A loop tyrosine stands out on the target, a lipocalin-like protein from Flavobacterium: both chains of the starting antibody Fv gather around it.

Target: MNLTGNWQGFYEYGSGYDLPYFGQRVNIKASITDTNGSFTGEIEEDDSVFSTKLNATIKGFVEDGFISFIKQYQKYPIISDDYSSIITYEDKTLEIEYEGILDENNNSIYGNWYIMTENNDEIASQGIWLLTKI

Starting design: VH: QVQLVQSGAEVKKPGASVKVSCKASGYVFTDYFIHWVRQAPGQGLEWMGYIDIIDGKAKYHQNFKDRVTMTRDTSISTAYMELSRLRSDDTAVYYCARAAQPFTPTGYFKYWGQGTTVTVSS VL: DIVMSQSPSSLSASVGDRVTITCKSSQSLFNSNFNLNLLAWYQQKPGKSPKLLIYWAIFLNSGVPDRFSGSGSGTDFTLTISSLQPEDFATYYCQQMRPPLTFGQGTKLEIK

The two are predicted to dock like this:
Amino acid sequence: MNLTGNWQGFYEYGSGYDLPYFGQRVNIKASITDTNGSFTGEIEEDDSVFSTKLNATIKGFVEDGFISFIKQYQKYPIISDDYSSIITYEDKTLEIEYEGILDENNNSIYGNWYIMTENNDEIASQGIWLLTKI
Amino acid sequence: QVQLVQSGAEVKKPGASVKVSCKASGYVFTDYFIHWVRQAPGQGLEWMGYIDIIDGKAKYHQNFKDRVTMTRDTSISTAYMELSRLRSDDTAVYYCARAAQPFTPTGYFKYWGQGTTVTVSS
Amino acid sequence: DIVMSQSPSSLSASVGDRVTITCKSSQSLFNSNFNLNLLAWYQQKPGKSPKLLIYWAIFLNSGVPDRFSGSGSGTDFTLTISSLQPEDFATYYCQQMRPPLTFGQGTKLEIK
Repeated sequence: MNLTGNWQGFYEYGSGYDLPYFGQRVNIKASITDTNGSFTGEIEEDDSVFSTKLNATIKGFVEDGFISFIKQYQKYPIISDDYSSIITYEDKTLEIEYEGILDENNNSIYGNWYIMTENNDEIASQGIWLLTKI
Repeated sequence: QVQLVQSGAEVKKPGASVKVSCKASGYVFTDYFIHWVRQAPGQGLEWMGYIDIIDGKAKYHQNFKDRVTMTRDTSISTAYMELSRLRSDDTAVYYCARAAQPFTPTGYFKYWGQGTTVTVSS
Repeated sequence: DIVMSQSPSSLSASVGDRVTITCKSSQSLFNSNFNLNLLAWYQQKPGKSPKLLIYWAIFLNSGVPDRFSGSGSGTDFTLTISSLQPEDFATYYCQQMRPPLTFGQGTKLEIK
């Protein structure tokens, strides 16, 4: 299945996060361009806590029903210390690893995202994600 | 597992400076803010400030802003707090503590250093 | 700075007692973005670092026994120990989570 098109769904915070974040979902929309299983795209995220839109890019591949990509925030987002807003760094990026499965019957891709420890030997935090073609 | 290991006890004279280190392990050091909190003998806890590990910018409590400097060295996953022009009432145990959540200076702490005793006496 | 006032300053109780410690803030700690209150509770034993018990006023930290609970909203908060155990001898602090962070003066709990 070629992944080119518009997609919508969410990602969800999992292990490595405390309440209130654990179990929270962020709604996402993606625009993907797929050339022979190598793809790029853009994601718009709608942070439900602050109602703040964030943008990221994706780059990855799909092969034999497996999908793998890196999501990159160009402006590194943080929560303000009074818990009232999201602020961003202009000069710092954040990369998140995504992996999953193509489900052609439901026009969906889904799986896990994760951040590794400094030694790159354990998962420090992770969550789930789902995108469905519009 | 998350650990914060602080440098050893210090004895100082009034007017000197002290620099306490806090070495972090078991997590991505740049993802979390580090706070500093002190406790004088028989007293409660007093927040001194925090440092953003990503850019090295700090926010200080106004009581310390003219005497405290918070820094970090990301190559060795270590945060530092330096307090200058020491007075006898700066005698305390100094703690580093990690923000509970990544990417925010979240103001509650699951992980604390073991504390560094600083004694200021003439 | 937000002033945090704890009550009582000290108390003695027997094993099995229900113990309550109160904390009052000079300003509301309610956060409308999260619909939760910016308050934490700590236990500290002599010579040890503080141990987080409760965060966001009501959430029990992982590994903390369920005899501990937090309640309250706005400016008035309570830490409850439902059945006191010998290991609960300690000093307890509330802390508001908005910089500049401030702590209550502490409540020393002694076991009879």

All structures and outcomes here come from computation, not from experiment. Binder residues are marked heavy or light and numbered sequentially along each chain.

## Variant 1

Heavy p.Ile54Leu changes a CDR-H2 residue lying against target Tyr76, Tyr89 and Lys92. If it goes ahead, the incumbent, here the starting design, is predicted to remain the better binder. No reliable pose emerges to explain why moving a side-chain branch hurts in this background.

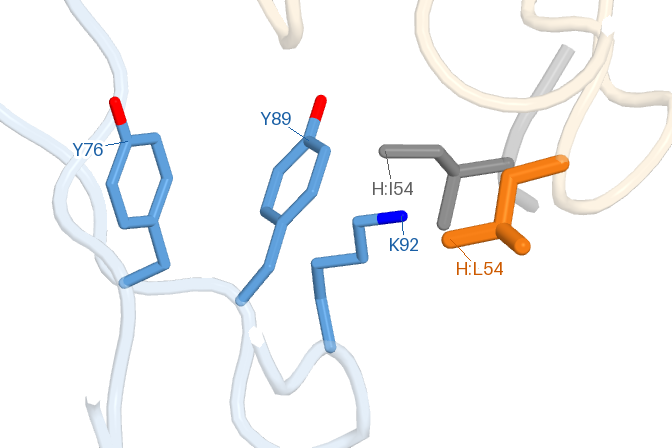
Heavy p.Ile54Leu is shown with the old side chain gray, the new one orange, and target Tyr76, Tyr89 and Lys92 blue. Only one of the repeated predictions is pictured each time, with dashes for its possible hydrogen bonds; the text counts only contacts that most of the models share.

## Variant 2

Light p.Tyr55Arg + p.Phe59Trp replaces a framework tyrosine touching target Asp18 and Leu19, and a CDR-L2 phenylalanine touching that same leucine. Set against the incumbent, its predicted binding is about the same, and neither substitution is kept. The arginine forms a salt bridge with target Asp18, while the tryptophan retains Leu19. Hydrogen bonds to target Glu118 and Ile79 disappear elsewhere, perhaps offsetting the gains.

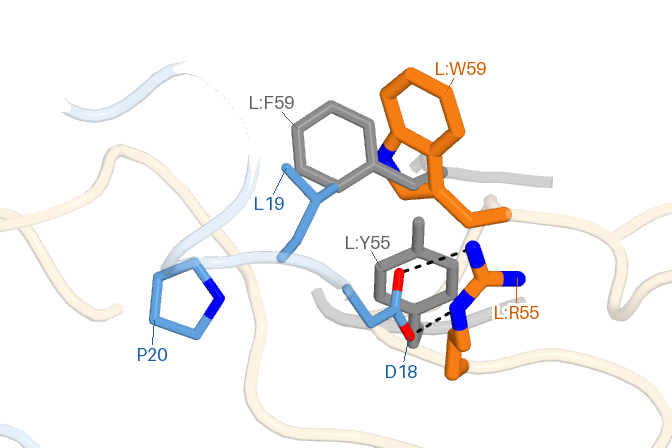
Light p.Tyr55Arg + p.Phe59Trp appears beside target Asp18, Leu19 and Pro20.

## Variant 3

The binder is altered by heavy p.Gln101Ile + light p.Trp56Val; the CDR-H3 glutamine meets target Asp18 and Tyr21, and the CDR-L2 tryptophan meets Pro20 and Tyr83. Its modelled grip loosens, so the pair is dropped. The pose is uncertain. Losing the broad indole surface may hurt, but neither substitution is tested alone.

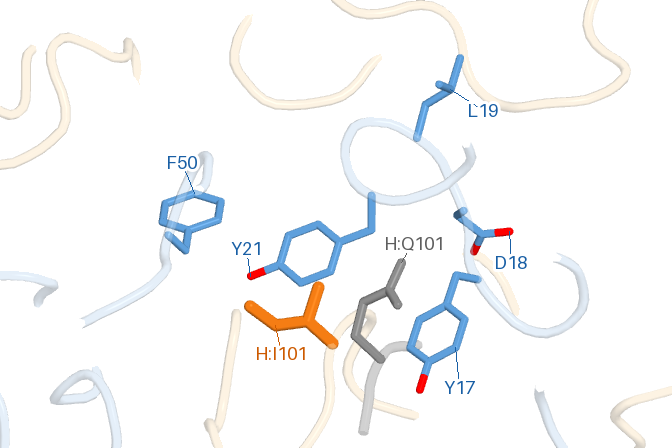
Heavy p.Gln101Ile is drawn with target Tyr17, Asp18, Leu19, Tyr21 and Phe50.

## Variant 4

Light p.Asn31Val + p.Phe34Val alters CDR-L1, where the asparagine hydrogen-bonds to the target Tyr83 backbone and the phenylalanine nestles among Pro20, Tyr21, Val49, Phe50 and Tyr83. According to the prediction, the binder becomes far worse at holding the target, and the incumbent stays. Although no dependable pose results, valine offers neither a hydrogen-bonding side chain nor a ring's reach, and either loss could matter.

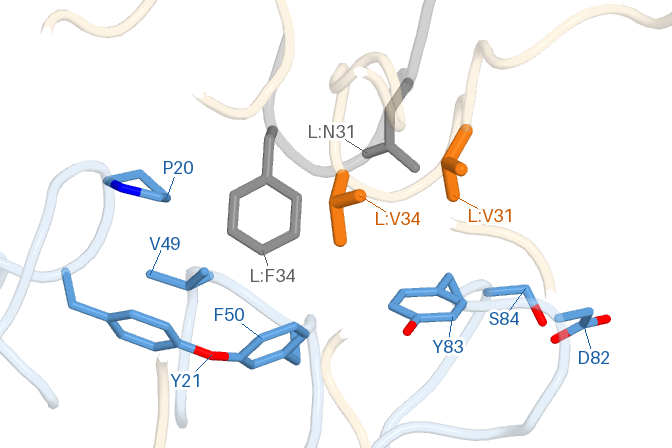
Light p.Asn31Val + p.Phe34Val appears with target Pro20, Tyr21, Val49, Phe50 and Tyr83.

## Variant 5

Heavy p.Thr106Asn replaces a CDR-H3 threonine resting on target Tyr83. Provided it is present, the binder's hold is expected to loosen, so threonine stays. The new contacts cannot be placed confidently; the loop may prefer threonine's compact shape and hydroxyl to an amide.

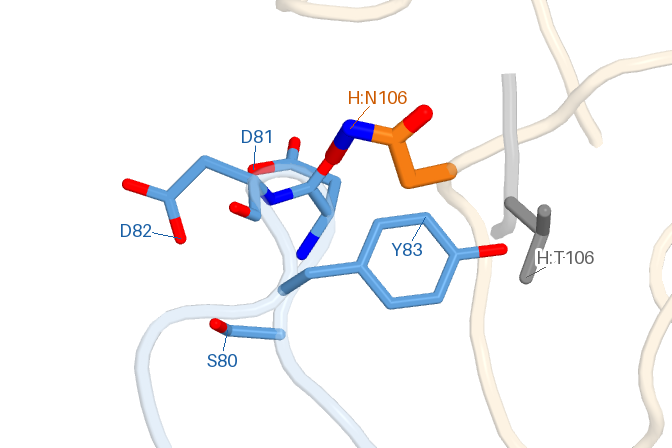
Heavy p.Thr106Asn is shown near target Ser80, Asp81, Asp82 and Tyr83.

## Variant 6

Light p.Met97Phe changes a CDR-L3 methionine that also touches target Tyr83. If it goes ahead, the incumbent is predicted to be outperformed by a wide margin, so this variant takes over. Phenylalanine contacts the same tyrosine, and its rigid ring probably supports it better than a flexible chain does. Elsewhere, heavy Asp31 gains a hydrogen bond to target Tyr76, while heavy Thr104 and Gly107 lose hydrogen bonds.

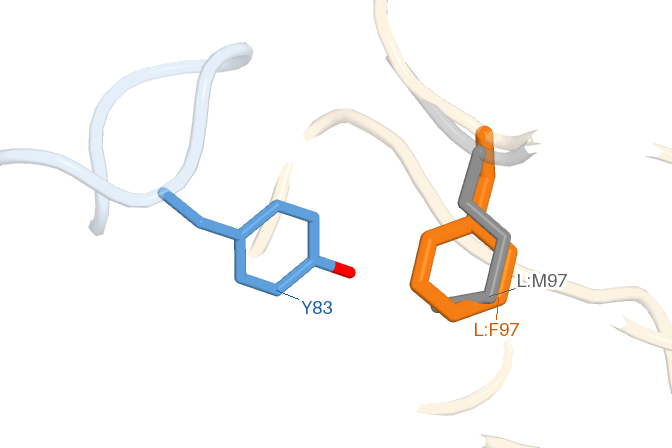
Light p.Met97Phe is drawn beside target Tyr83.

## Variant 7

Light p.Phe97Ile exchanges that ring on target Tyr83 for a branched aliphatic side chain. Set against the incumbent, its computed binding is far inferior, and phenylalanine stays. There is no trustworthy pose, but the result suggests that hydrophobicity alone is insufficient here.

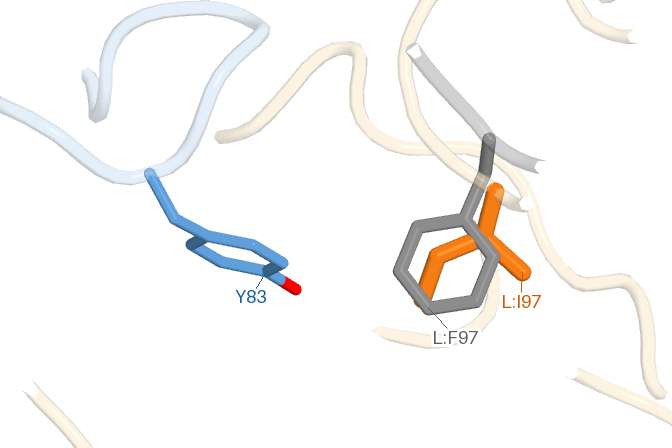
Light p.Phe97Ile appears with target Tyr83.

## Variant 8

The binder is altered by heavy p.Pro105Thr + light p.Phe34Leu. The CDR-H3 proline lies along target Ile79, Ser80 and Asp81, and the phenylalanine occupies the patch around Pro20, Phe50 and Tyr83. The predicted grip loosens greatly, and both substitutions are discarded. The binding geometry is unresolved. As in variant 4, loss of the light Phe34 ring is a plausible cause, but it is not isolated.

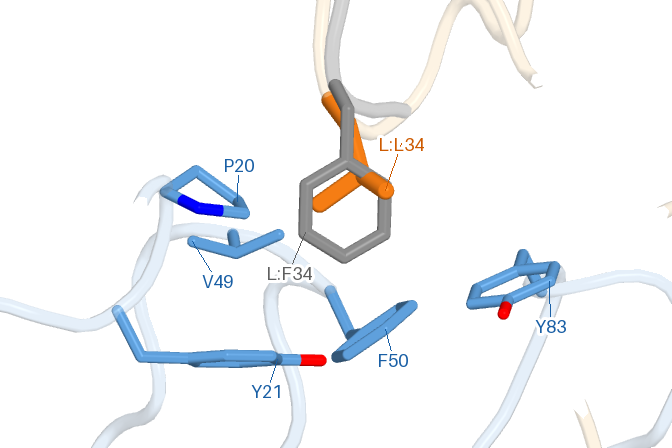
Light p.Phe34Leu is shown among target Pro20, Tyr21, Val49, Phe50 and Tyr83.

## Variant 9

Light p.Asn33Lys replaces a CDR-L1 asparagine touching target Phe50. According to the prediction, it makes the binder worse at holding the target, so it is not kept. Lysine instead reaches target Val49, Ile79, Ser84 and Ile86, while the heavy chain loses contacts with Tyr76 and Ile78. Accommodating the longer, charged side chain may shift the Fv.

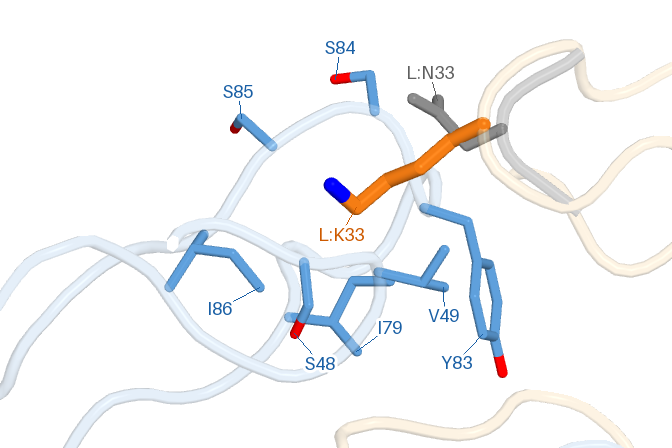
Light p.Asn33Lys is drawn with target Val49, Ile79, Ser84 and Ile86.

## Variant 10

Heavy p.Ile54Leu + p.Thr106Val changes the isoleucine against target Tyr76, Tyr89 and Lys92, and a threonine that now hydrogen-bonds to the Asp81 backbone and, through its own backbone, to Tyr83. With both present, the hold is expected to loosen sharply, and the incumbent stands. No reliable pose is available. Valine lacks threonine's hydroxyl, which may add to the cost leucine shows in variant 1.

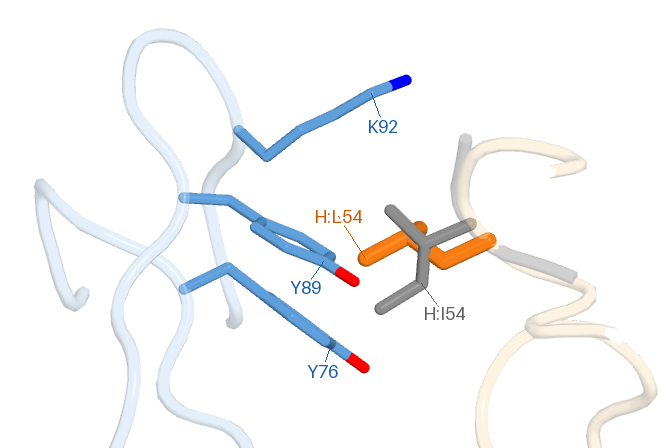
Heavy p.Ile54Leu appears beside target Tyr76, Tyr89 and Lys92.

## Variant 11

Heavy p.Phe103Tyr + light p.Phe97Tyr adds a hydroxyl to each ring. The heavy residue contacts target Tyr76, Ile78 and Leu94 and pairs backbones with Ile79; the light residue contacts Tyr83. If the pair goes ahead, the incumbent is predicted to be roughly matched, so it stays. Both tyrosines preserve these contacts, suggesting that the rings do the work.

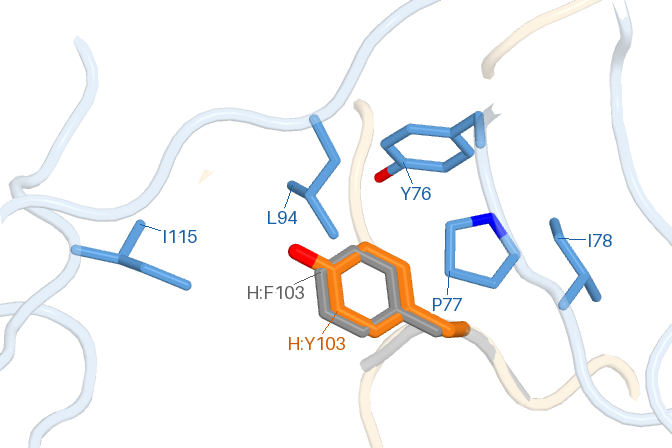
Heavy p.Phe103Tyr is shown with target Tyr76, Ile78, Leu94 and Ile115.

## Variant 12

Heavy p.Asp31His + p.Pro105Lys replaces the CDR-H1 aspartate hydrogen-bonded to target Tyr76 and the proline along Ile79, Ser80 and Asp81. Set against the incumbent, its predicted binding is far superior, and both substitutions carry forward. Histidine lies against target Tyr76 and Ile115, and lysine against Ile78. Better coverage of these hydrophobic strand residues may explain the gain, though each substitution's share is unknown.

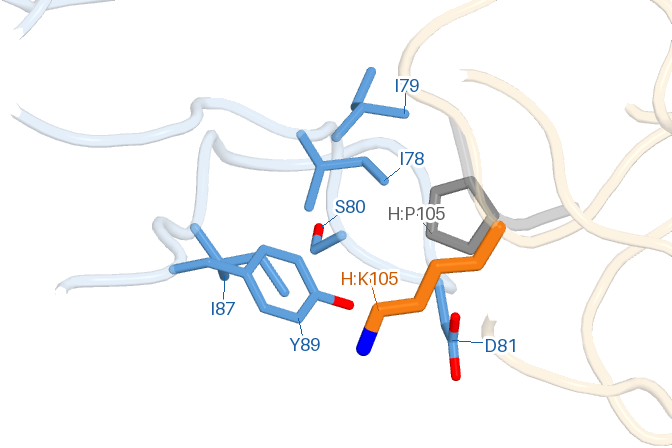
Heavy p.Pro105Lys is drawn near target Ile78, Ile79, Asp81 and Ile87.

## Variant 13

The binder is altered by heavy p.Ile54Leu + p.Ala100Gly; the isoleucine meets target Tyr76, Tyr89 and Lys92, while the CDR-H3 alanine only grazes Asp18. Its modelled grip tightens, making this the incumbent. Leucine keeps the same partners, and glycine just brushes target Gly16 and Asp18. Heavy Gln101 moves from target Asp18 to Tyr17 and Tyr21, and heavy Lys105 reaches Ile87. Glycine may let the loop resettle, but the background also differs from the earlier leucine variants, so credit cannot be assigned.

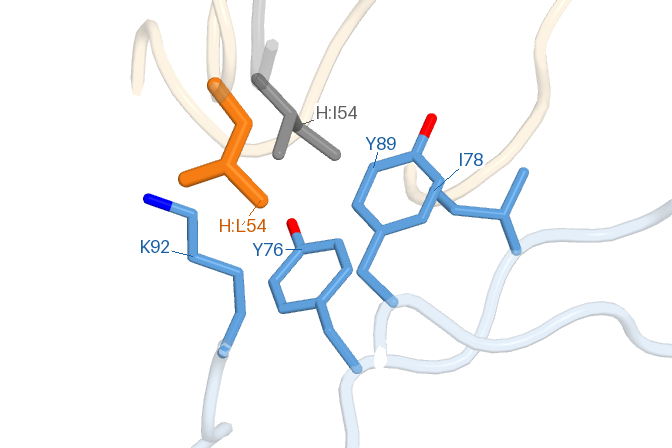
Heavy p.Ile54Leu is shown with target Tyr76, Ile78, Tyr89 and Lys92.

## Variant 14

Heavy p.Thr106Tyr + light p.Phe97Tyr changes the threonine contacting target Asp81 and Tyr83, and the phenylalanine on Tyr83. According to the prediction, the binder becomes much worse at holding the target, and neither is kept. Local contacts persist and some packing is gained, but heavy Lys59 loses its salt bridge to target Asp81, and heavy Phe29 its hydrogen bond to Glu118. Since variant 11 tolerates light Tyr97, the bulk of heavy Tyr106 is the likelier cause.

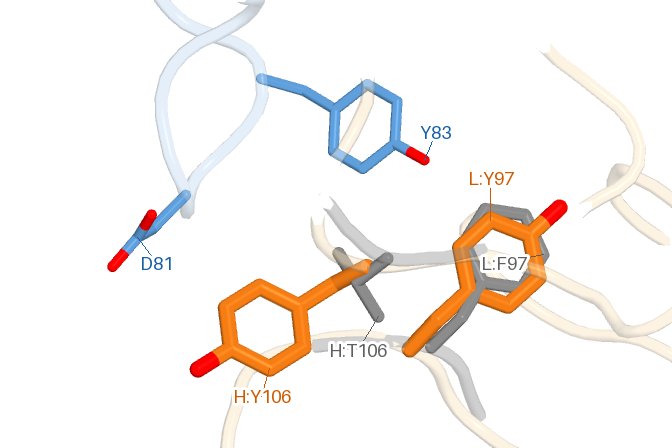
Heavy p.Thr106Tyr + light p.Phe97Tyr appears beside target Asp81 and Tyr83.

## What the predictions favor

Variant 13 is the best overall, with predicted binding far better than the start. It carries light p.Met97Phe and heavy p.Asp31His + p.Ile54Leu + p.Ala100Gly + p.Pro105Lys.

Final design: VH: QVQLVQSGAEVKKPGASVKVSCKASGYVFTHYFIHWVRQAPGQGLEWMGYIDILDGKAKYHQNFKDRVTMTRDTSISTAYMELSRLRSDDTAVYYCARAGQPFTKTGYFKYWGQGTTVTVSS VL: DIVMSQSPSSLSASVGDRVTITCKSSQSLFNSNFNLNLLAWYQQKPGKSPKLLIYWAIFLNSGVPDRFSGSGSGTDFTLTISSLQPEDFATYYCQQFRPPLTFGQGTKLEIK

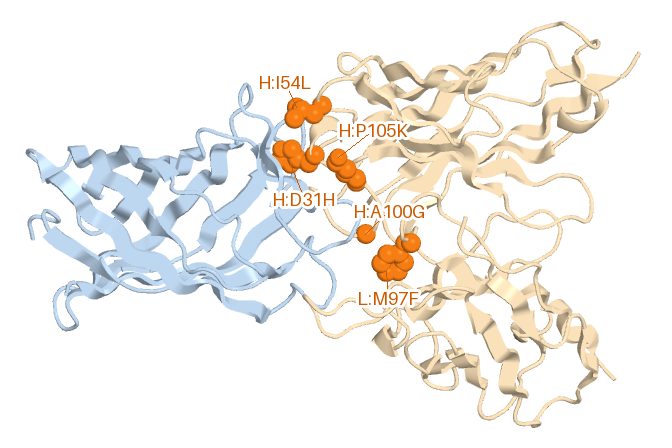
The final complex shows the target pale blue, the binder pale orange, and side chains differing from the start as orange spheres.

The predictions favor aromatic rings around target Tyr83. The clearest case is light position 97, where phenylalanine far outranks methionine and isoleucine. Light Phe34 and Trp56 span target Tyr83 and Pro20 and also appear worth keeping, although that evidence comes from paired substitutions.

On the target's strands, the favored design places a ring at heavy position 103, supported by heavy His31 and Lys105 together. Heavy Leu54 is favored only alongside heavy Gly100 in that background. Heavy Lys59 and Lys110, never varied, supply positive partners for target Asp81 and Asp18.

Heavy position 106 is best left as a small, hydroxyl-bearing threonine, since every variant replacing it ranks lower. The predictions also discourage lysine at light position 33, and trading the rings around target Tyr83 for aliphatic side chains.